# Worked Problems in Binder Design: A Helical Minibinder on KhpA

The surface to be covered is a largely nonpolar patch on the helices of KhpA, an RNA-binding protein from a Patescibacteria bacterium. Alanine, leucine, isoleucine and phenylalanine side chains form most of it, with lysines and a few polar residues around them. The binder is a 76-residue helical minibinder. Structures and outcomes alike are computed, not measured in a laboratory.

Target sequence: MEQDHAFLDFTVKALVDNQEAVVITRSVDEMGVLLMLTVAPEDMGKIIGKDGNIAKAIRTLLRVVGMKHNARVNLKINEPSGGKRFQEDSKSLEDVLEGIN

Starting binder sequence: SDLEILYALYAIFLTVYKRGKKEFAKYIAIAILREIGRMKEKGEGEEEVEKILEGIRERAKDFEDEEIEEKLKELQ

In silico complex, binder last:
Amino acid sequence: MEQDHAFLDFTVKALVDNQEAVVITRSVDEMGVLLMLTVAPEDMGKIIGKDGNIAKAIRTLLRVVGMKHNARVNLKINEPSGGKRFQEDSKSLEDVLEGIN
Amino acid sequence: SDLEILYALYAIFLTVYKRGKKEFAKYIAIAILREIGRMKEKGEGEEEVEKILEGIRERAKDFEDEEIEEKLKELQ
Repeated sequence: MEQDHAFLDFTVKALVDNQEAVVITRSVDEMGVLLMLTVAPEDMGKIIGKDGNIAKAIRTLLRVVGMKHNARVNLKINEPSGGKRFQEDSKSLEDVLEGIN
Repeated sequence: SDLEILYALYAIFLTVYKRGKKEFAKYIAIAILREIGRMKEKGEGEEEVEKILEGIRERAKDFEDEEIEEKLKELQ
């Protein structure tokens, strides 16, 4: 497993409740590496975060991992299908920080 | 904002660090220290930046990583 894939897999599984629903596919083309991430609908808020801040952070991290391996790493987070609308996770970033410390 | 992303990075760092995956926690620490450097040059979020920097400094003792130690020294 490539370092970018392994990093994303470990990191996402650390953030979600349903680890078995996590699917990551990896492809390479002239634009670089594309990681496509699927999580359970109930976990979407945990990987997107308030105002998309967790997703932005994950993209930043993949850029650092990519730089160490001379790869341009792109992330696509697949949207859940069906009729259910995405619900924002009730836990704020500040609550997460306090809970971890 | 830059501060909100920094908090997100730090939350991810603490989560990964607690799970014991040092190599991945090192990648996250490097990203945080680079972002802190940019924010310090702009004079942004001084109190919050120093709090996160101290949290990284404490946990980085376990890493024995030259790049992280160089960055921490630069940011003093």

Helix 1 of the binder supplies much of the contact, including Ile5, Leu9, Ile12 and Val16. Helix 2 adds Phe24, Tyr27 and Ile28. They face target residues such as Phe7, Phe10, Ala14, Leu15, Ile54, Ala57 and Leu61. Each step below mutates the parent sequence, meaning the best design so far.

## Step 1: A8L and T15D

Problem: The parent sequence is the starting design. What do A8L and T15D, both in helix 1, do together?

Solution: The pair is predicted to be strongly damaging, so the parent sequence stays as it was. Binder Ala8 sits against target Ile54, and binder Thr15 against target Ala14 and Ile100. With both mutations, the model finds no placement it trusts, so there are no new contacts to read. Extra bulk at 8 or a short, charged side chain at 15 may be to blame, but the two are not separated.

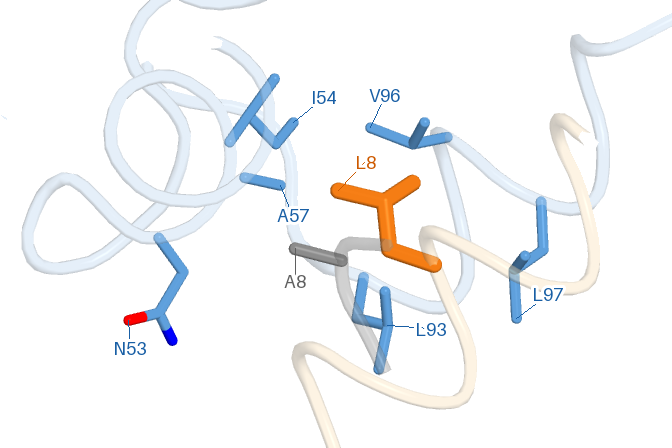
Close-up of A8L, with the old side chain gray, the new one orange and target residues including Asn53, Ile54 and Ala57 blue. The close-ups each come from a single predicted structure, whose polar contacts are dashed; the description keeps to bonds found in a majority of the models.

## Step 2: T15K

Problem: What if position 15 of the binder takes a lysine instead, as T15K alone?

Solution: T15K is expected to enhance affinity, and it joins the parent sequence. Binder Thr15 touched target Ala14 and Ile100; Lys15 covers target Ala14 and Leu15, though its charge lies near that of target Lys91. Nearby, binder Val16 gains target Thr11, Arg19 gains target Lys13, and Glu23 gains a hydrogen bond to target Gln3. Probably the long nonpolar part of lysine suits this spot well enough to outweigh the like charge.

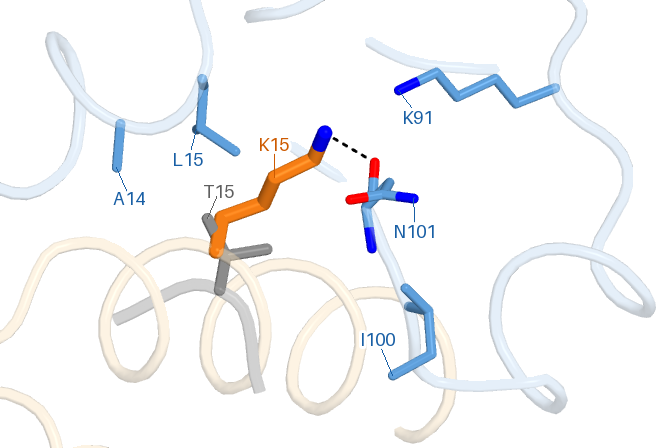
Close-up of T15K beside target Ala14, Leu15 and Lys91.

## Step 3: V16T

Problem: Threonine is close to valine in size but more polar. How does V16T in helix 1 fare?

Solution: A large predicted loss follows, and V16T is dropped. Binder Val16 rests on target Phe10 and Thr11; Thr16 keeps Phe10 but loses Thr11. Binder Arg19 also leaves target Lys13, while binder Glu4 picks up target Leu93. The added polarity beside Phe10 is a likely cost, although these modest contact changes do not fully explain so large a drop.

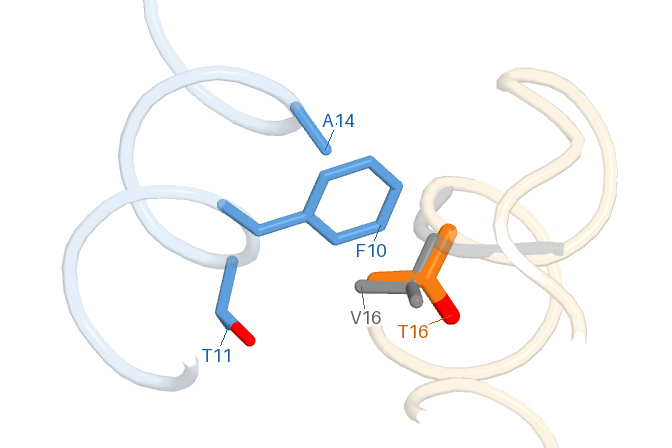
Close-up of V16T beside target Phe10, Thr11 and Ala14.

## Step 4: I12M and I52L

Problem: Both mutations exchange one nonpolar side chain for another, I12M in helix 1 and I52L in helix 3. What is the result?

Solution: Together they are computed to be unfavorable, and the parent sequence is kept. Binder Ile12 packs against target Leu15, Ala57 and Leu61; Met12 holds Leu15 and Leu61 but trades Ala57 for Ile58. Position 52 has no steady target contact before or after. Binder Arg19 loses target Lys13. These contacts do not clearly explain the decline or assign it to either mutation.

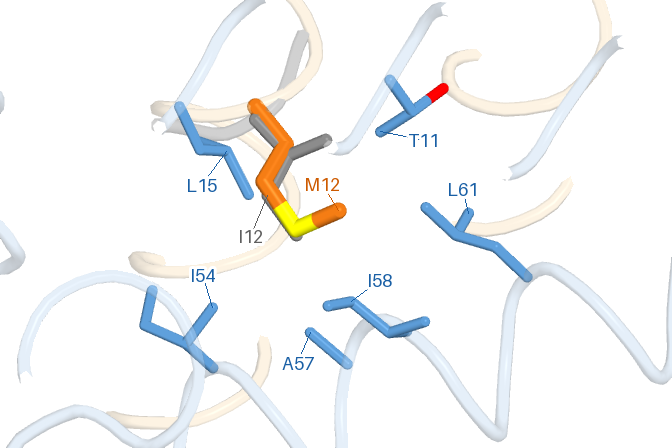
Close-up of I12M beside target Leu15, Ala57, Ile58 and Leu61.

## Step 5: E4N and L9I

Problem: E4N removes a charge from helix 1, and L9I reshapes a nonpolar side chain. What do they do as a pair?

Solution: The pair is predicted to be tolerated, with essentially no change, so neither mutation is carried forward. Binder Glu4 lies near target Asp51, a like charge; Asn4 only grazes target Asn53 and Leu93. Ile9 keeps the contacts of Leu9 with target Ala57 and Leu61, but binder Ile5 loses target Lys56. Relief from repulsion at position 4 may offset that loss.

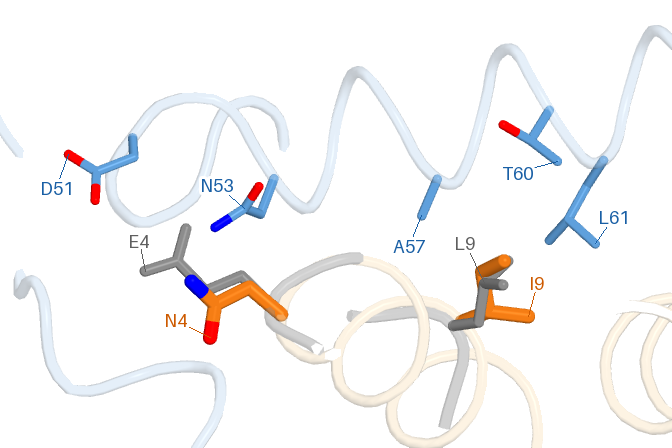
Close-up of L9I and E4N beside target Asp51, Asn53, Ala57 and Leu61.

## Step 6: L9K and V16A

Problem: L9K puts a charge in helix 1, and V16A shortens a side chain there. Do they help?

Solution: They are expected to reduce affinity, and the parent sequence remains in place. Lys9 still covers target Ala57 and Leu61 and adds a hydrogen bond to target Thr60. Ala16 keeps target Phe10 but loses Thr11. Binder Glu4 and Ile5 gain contacts, while binder Ala8, Ile12 and Lys15 each lose one. The smaller side chain at 16 and the charge at 9 are both plausible causes, tested only together.

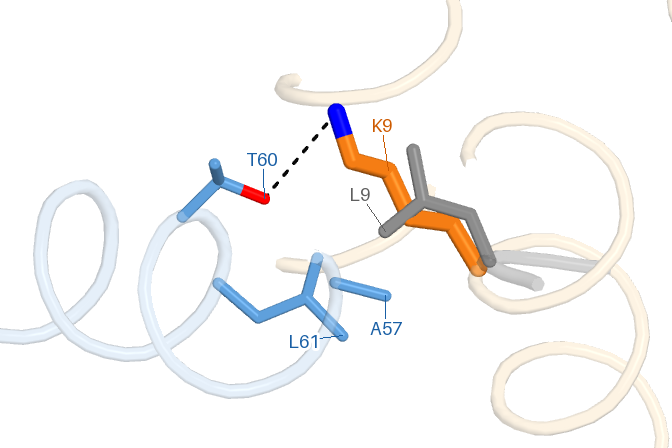
Close-up of L9K beside target Ala57, Thr60 and Leu61.

## Step 7: K15T and I28F

Problem: K15T restores the starting residue at position 15, while I28F places an aromatic ring in helix 2. What follows?

Solution: The combination is predicted to be severely damaging and is rejected. The whole binder shifts on the target. Thr15 keeps target Leu15 but loses Ala14, and Phe28 meets target Phe10 and Thr11 where Ile28 had met Phe7 and Leu61. Binder Ile5 and Ala8 lose target Lys56 and Ile54, and binder Glu4 moves away from target Asp51. Losing the long Lys15 side chain probably costs something, but the contacts cannot show which mutation drives the shift.

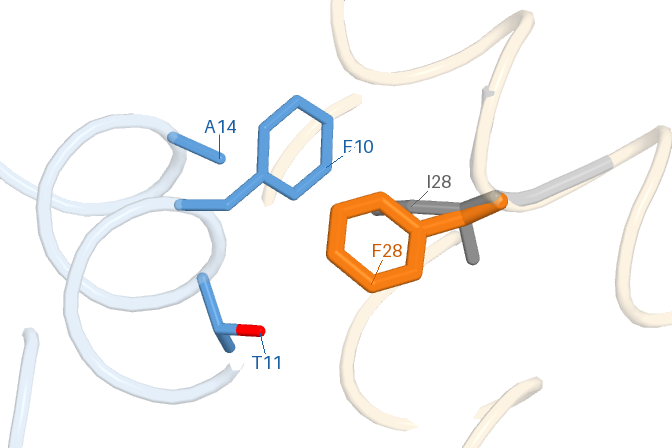
Close-up of I28F beside target Phe10, Thr11 and Ala14, with the old binder laid onto the new pose.

## Step 8: Y7L

Problem: Y7L, alone in helix 1, swaps an aromatic side chain for a smaller nonpolar one. Is that enough?

Solution: No: Y7L is computed to be highly unfavorable, and Tyr7 stays. In the parent sequence it rests on target Leu93 and Leu97. With leucine, the model no longer settles on a reliable placement. As this mutation was made alone, the loss belongs to it, and the size or aromatic character of tyrosine probably matters here.

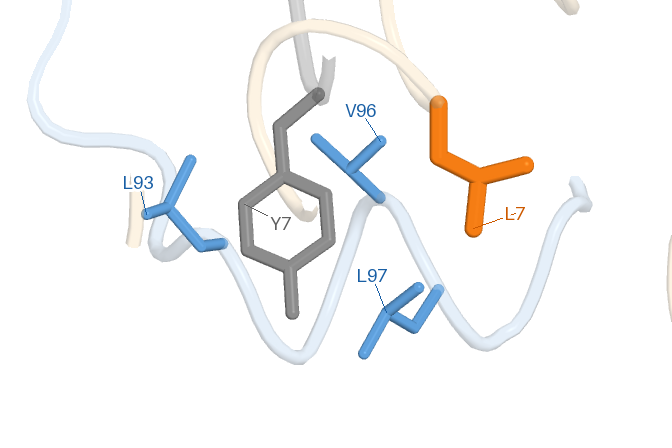
Close-up of Y7L beside target Leu93, Val96 and Leu97, with the variant laid onto the earlier design's pose.

## Step 9: A11V and V16M

Problem: A11V and V16M both enlarge side chains in helix 1. Can the interface take them?

Solution: The pair is expected to hurt badly, so the parent sequence is unchanged. Binder Ala11 has no steady target contact, whereas Val16 packs against target Phe10 and Thr11. The mutated binder has no dependable modelled placement. Added bulk may be the problem, but the result cannot be divided between the two positions.

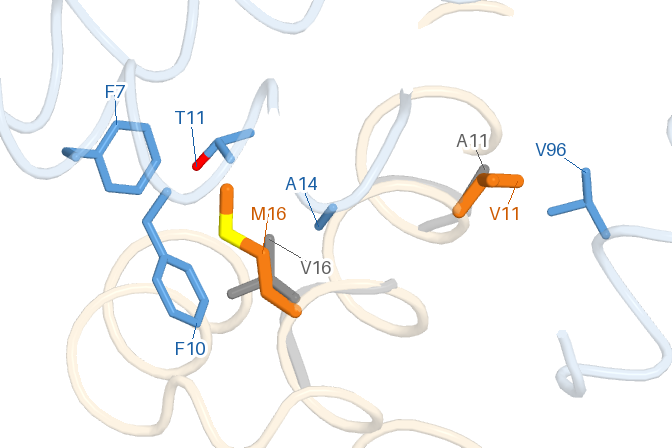
Close-up of V16M and A11V beside target Phe10, Thr11 and Val96, with the variant laid onto the earlier design's pose.

## Step 10: E67A

Problem: E67A removes a negative charge from helix 4. How much does it matter?

Solution: E67A is predicted to be tolerated, with little change either way, and is not adopted. Binder Glu67 makes only slight contact with target Lys68, and Ala67 makes none that lasts. Despite the opposite charges, there was probably little interaction to lose.

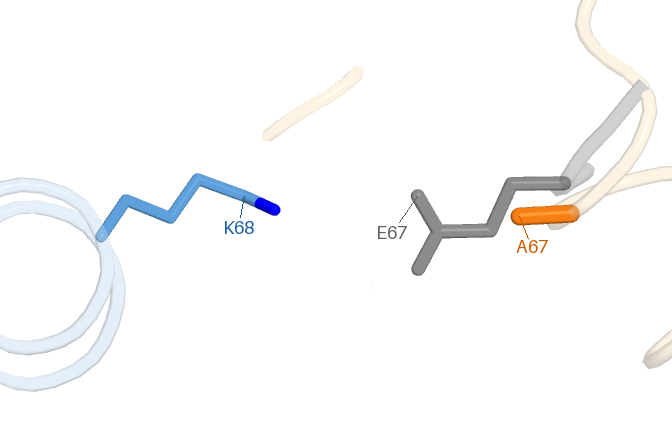
Close-up of E67A beside target Lys68.

## Step 11: E4G and V49T

Problem: E4G strips position 4 in helix 1 of its side chain, and V49T adds polarity in helix 3. What does the pair do?

Solution: It is predicted to be advantageous, and both mutations enter the parent sequence. Binder Glu4 sat near the like charge of target Asp51; Gly4 just brushes target Asn53. Position 49 has no steady target contact in either form, and binder Arg19 loses target Lys13. Removing the repulsion may help, but V49T came along too, so the gain cannot be credited to E4G alone.

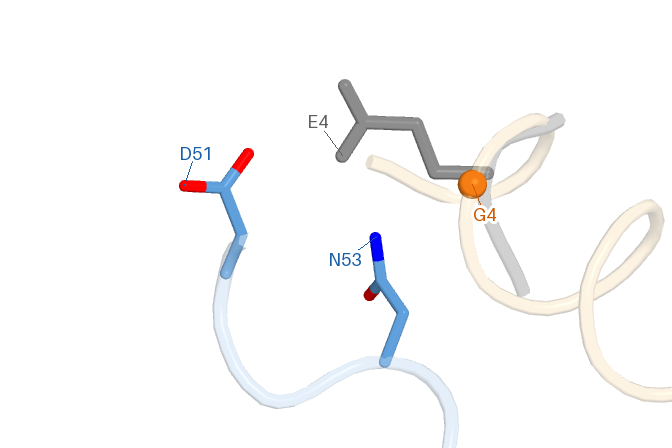
Close-up of E4G beside target Asp51 and Asn53.

## Step 12: A25S and I56V

Problem: A25S lies in helix 2 and I56V in helix 3. Do these small changes register?

Solution: Yes, as a predicted gain, and both are carried forward. Neither position has a steady target contact before or after, so the contacts do not explain the improvement or show which mutation matters.

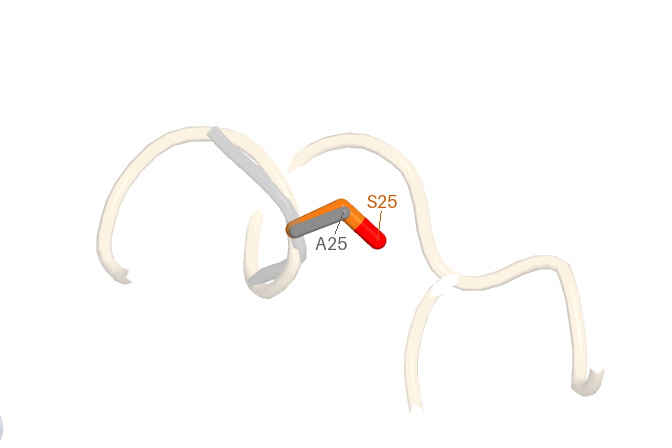
Close-up of A25S, with no target residue close enough to be drawn.

## Step 13: R19Y and K21R

Problem: R19Y puts a ring near the end of helix 1, and K21R exchanges positive residues in the following loop. What changes?

Solution: Almost nothing: the pair is computed to be neutral, and the parent sequence is retained. Tyr19 keeps the contacts of Arg19 with target Phe10 and Ala14, and Arg21 covers Phe10 as Lys21 did. Both replacements are large enough to go on covering this nonpolar area, which may be why little changes.

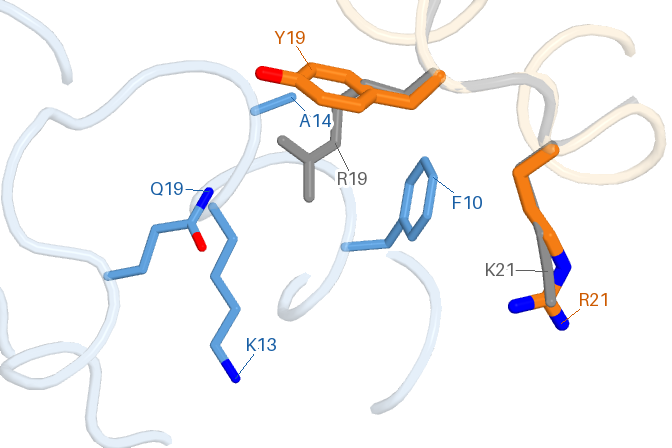
Close-up of R19Y and K21R beside target Phe10, Lys13 and Ala14.

## Step 14: I12Q and F24V

Problem: I12Q brings polarity to helix 1, and F24V trims an aromatic residue in helix 2. Does the interface hold?

Solution: The two are predicted to be very damaging together, and both are discarded. Binder Ile12 fits among target Leu15, Ile54 and Leu61, and binder Phe24 among target Ala6, Phe7 and Phe10. The model offers no trustworthy placement for the double mutant. A polar group at 12 and a smaller side chain at 24 both suit nonpolar surroundings less well, but their shares are unknown.

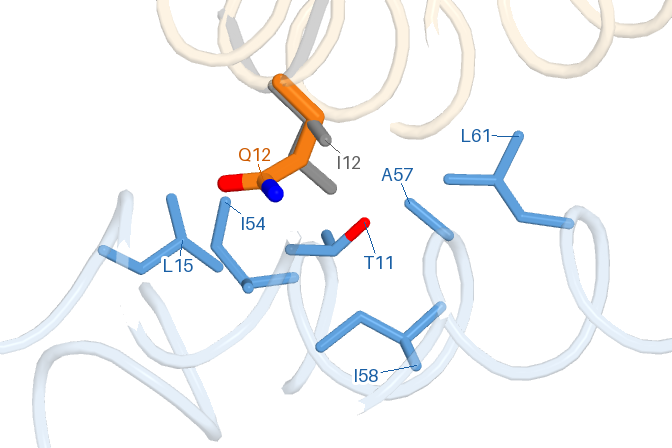
Close-up of I12Q beside target Leu15, Ile54 and Leu61, with the variant laid onto the earlier design's pose.

## Step 15: A8V

Problem: A8V adds modest nonpolar bulk in helix 1. Is there room?

Solution: Apparently so: A8V is predicted to be tolerated, with no real gain, and Ala8 is kept. Val8 holds target Ile54 and exchanges Asn53 for Ala57. Binder Ile5, Arg34 and Lys51 gain contacts with target Asn53, Met67 and Leu93, while binder Ile12 and Lys15 lose target Leu15. These gains and losses may roughly cancel.

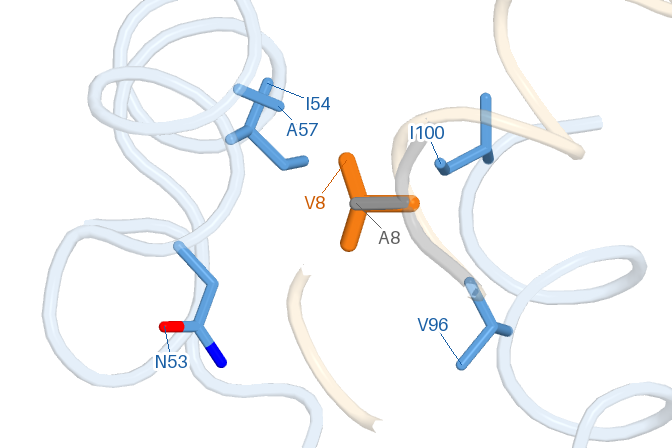
Close-up of A8V beside target Asn53, Ile54 and Ala57, with the old binder laid onto the new pose.

## Step 16: K15I and R34L

Problem: K15I and R34L replace positive residues in helices 1 and 2 with nonpolar ones. Are the charges needed?

Solution: The pair is expected neither to help nor to hurt noticeably, and the parent sequence stands. Ile15 keeps target Ala14 but loses Leu15; position 34 makes only marginal contact with target Val64 and Met67 in either form. Binder Ile12 and Val16 lose target Leu15 and Thr11. A nonpolar residue at 15 still suits Ala14, which may limit the cost.

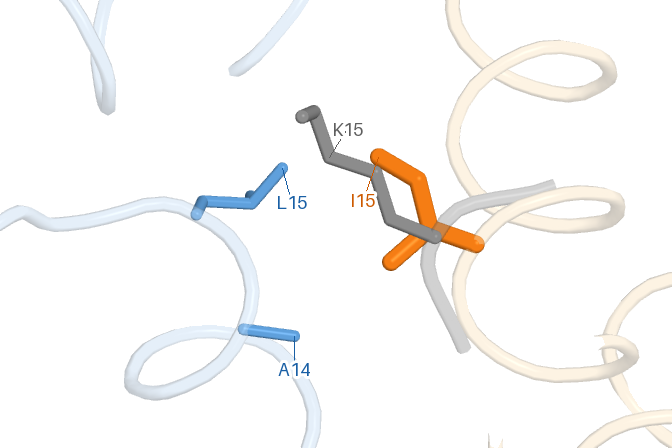
Close-up of K15I beside target Ala14 and Leu15.

## Step 17: I12M and I28Y

Problem: I12M returns with a new partner, I28Y in helix 2. What does this pair do?

Solution: It is computed to be neutral, so neither mutation is taken up. Met12 keeps target Leu15 and Ile54 but loses Leu61. Tyr28 retains target Phe7 and Leu61 and adds a hydrogen bond to target Thr11. Binder Arg34 gains target Met67, while Lys15, Val16 and Arg19 each lose a contact. Tyrosine's mix of ring and polar group may let it serve both kinds of neighbor.

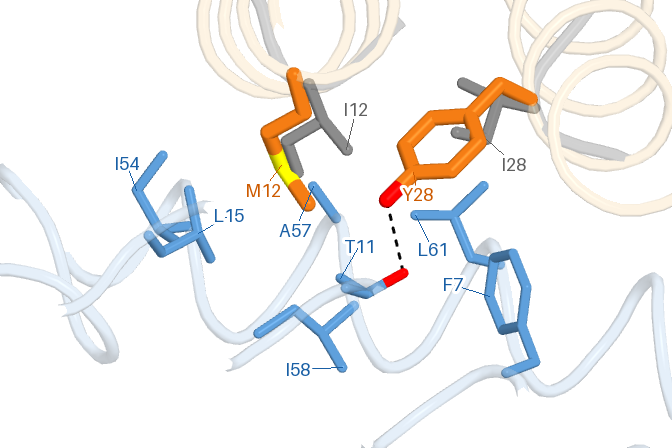
Close-up of I12M and I28Y beside target Phe7, Thr11, Leu15 and Leu61, with the old binder laid onto the new pose.

## Step 18: L9M and Y27R

Problem: L9M is a mild nonpolar swap in helix 1, while Y27R turns an aromatic residue of helix 2 into a charged one. What is the outcome?

Solution: A predicted loss, and the parent sequence is unchanged. Met9 keeps target Ala57 and Leu61. Binder Tyr27 packs against target Phe7, Val65 and Lys68 and hydrogen-bonds to His69; Arg27 gives all this up for a faint touch on target Gln3. The salt bridge from binder Glu67 to target Lys68 also goes, though binder Ile5 and Ile12 gain Ala57. Losing the ring and adding positive charge near Lys68 is the likelier cause, but L9M was not tested apart.

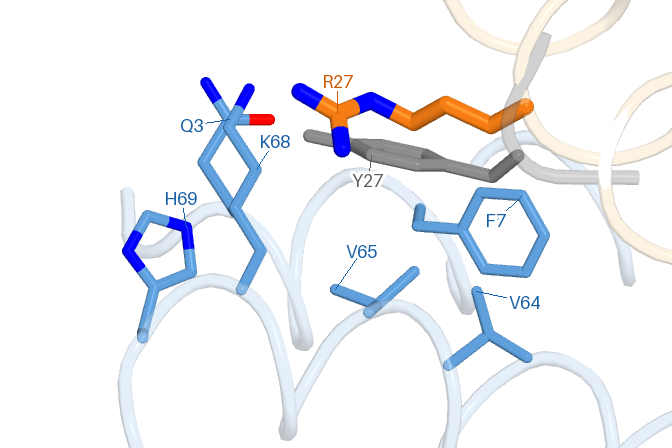
Close-up of Y27R beside target Phe7, Val65, Lys68 and His69.

## The resulting design

The best design carries E4G, T15K, A25S, V49T and I56V, and is predicted to be a large improvement on the starting one. Its modelled interface is confident.

Final binder sequence: SDLGILYALYAIFLKVYKRGKKEFSKYIAIAILREIGRMKEKGEGEEETEKILEGVRERAKDFEDEEIEEKLKELQ

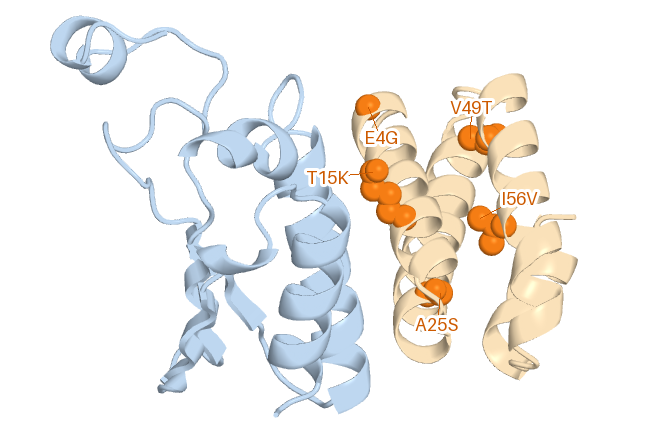
The whole final complex, with the target pale blue, the binder pale orange and the side chains that differ from the start as orange spheres.

## What this target wants from a binder

The predictions favor a nonpolar core on helix 1. Position 16 is the strictest: valine beats threonine in a clean test, and variants with alanine or methionine also fall, though alongside other mutations. Position 12 favors isoleucine; methionine gives mixed results, and glutamine appears only in a failing pair. Position 9 accepts isoleucine, while lysine and methionine occur only in losing pairs. Position 8 takes alanine or valine, with leucine doubtful.

Aromatic residues matter too. Tyr7 should stay, since leucine alone is predicted to be very costly. Tyr27 and Phe24 also look worth keeping, on less certain evidence from paired mutations. Position 28 suits isoleucine and seems to accept tyrosine.

At position 15, a long lysine over target Ala14 and Leu15 is favored over threonine, and isoleucine looks acceptable. Position 19 can be arginine or tyrosine. Near target Asp51, avoiding a negative charge at position 4 is reasonable but unproven. Glu67 appears dispensable. Finally, the gain from A25S and I56V is a reminder that mutations away from the interface can matter for reasons the contacts do not show.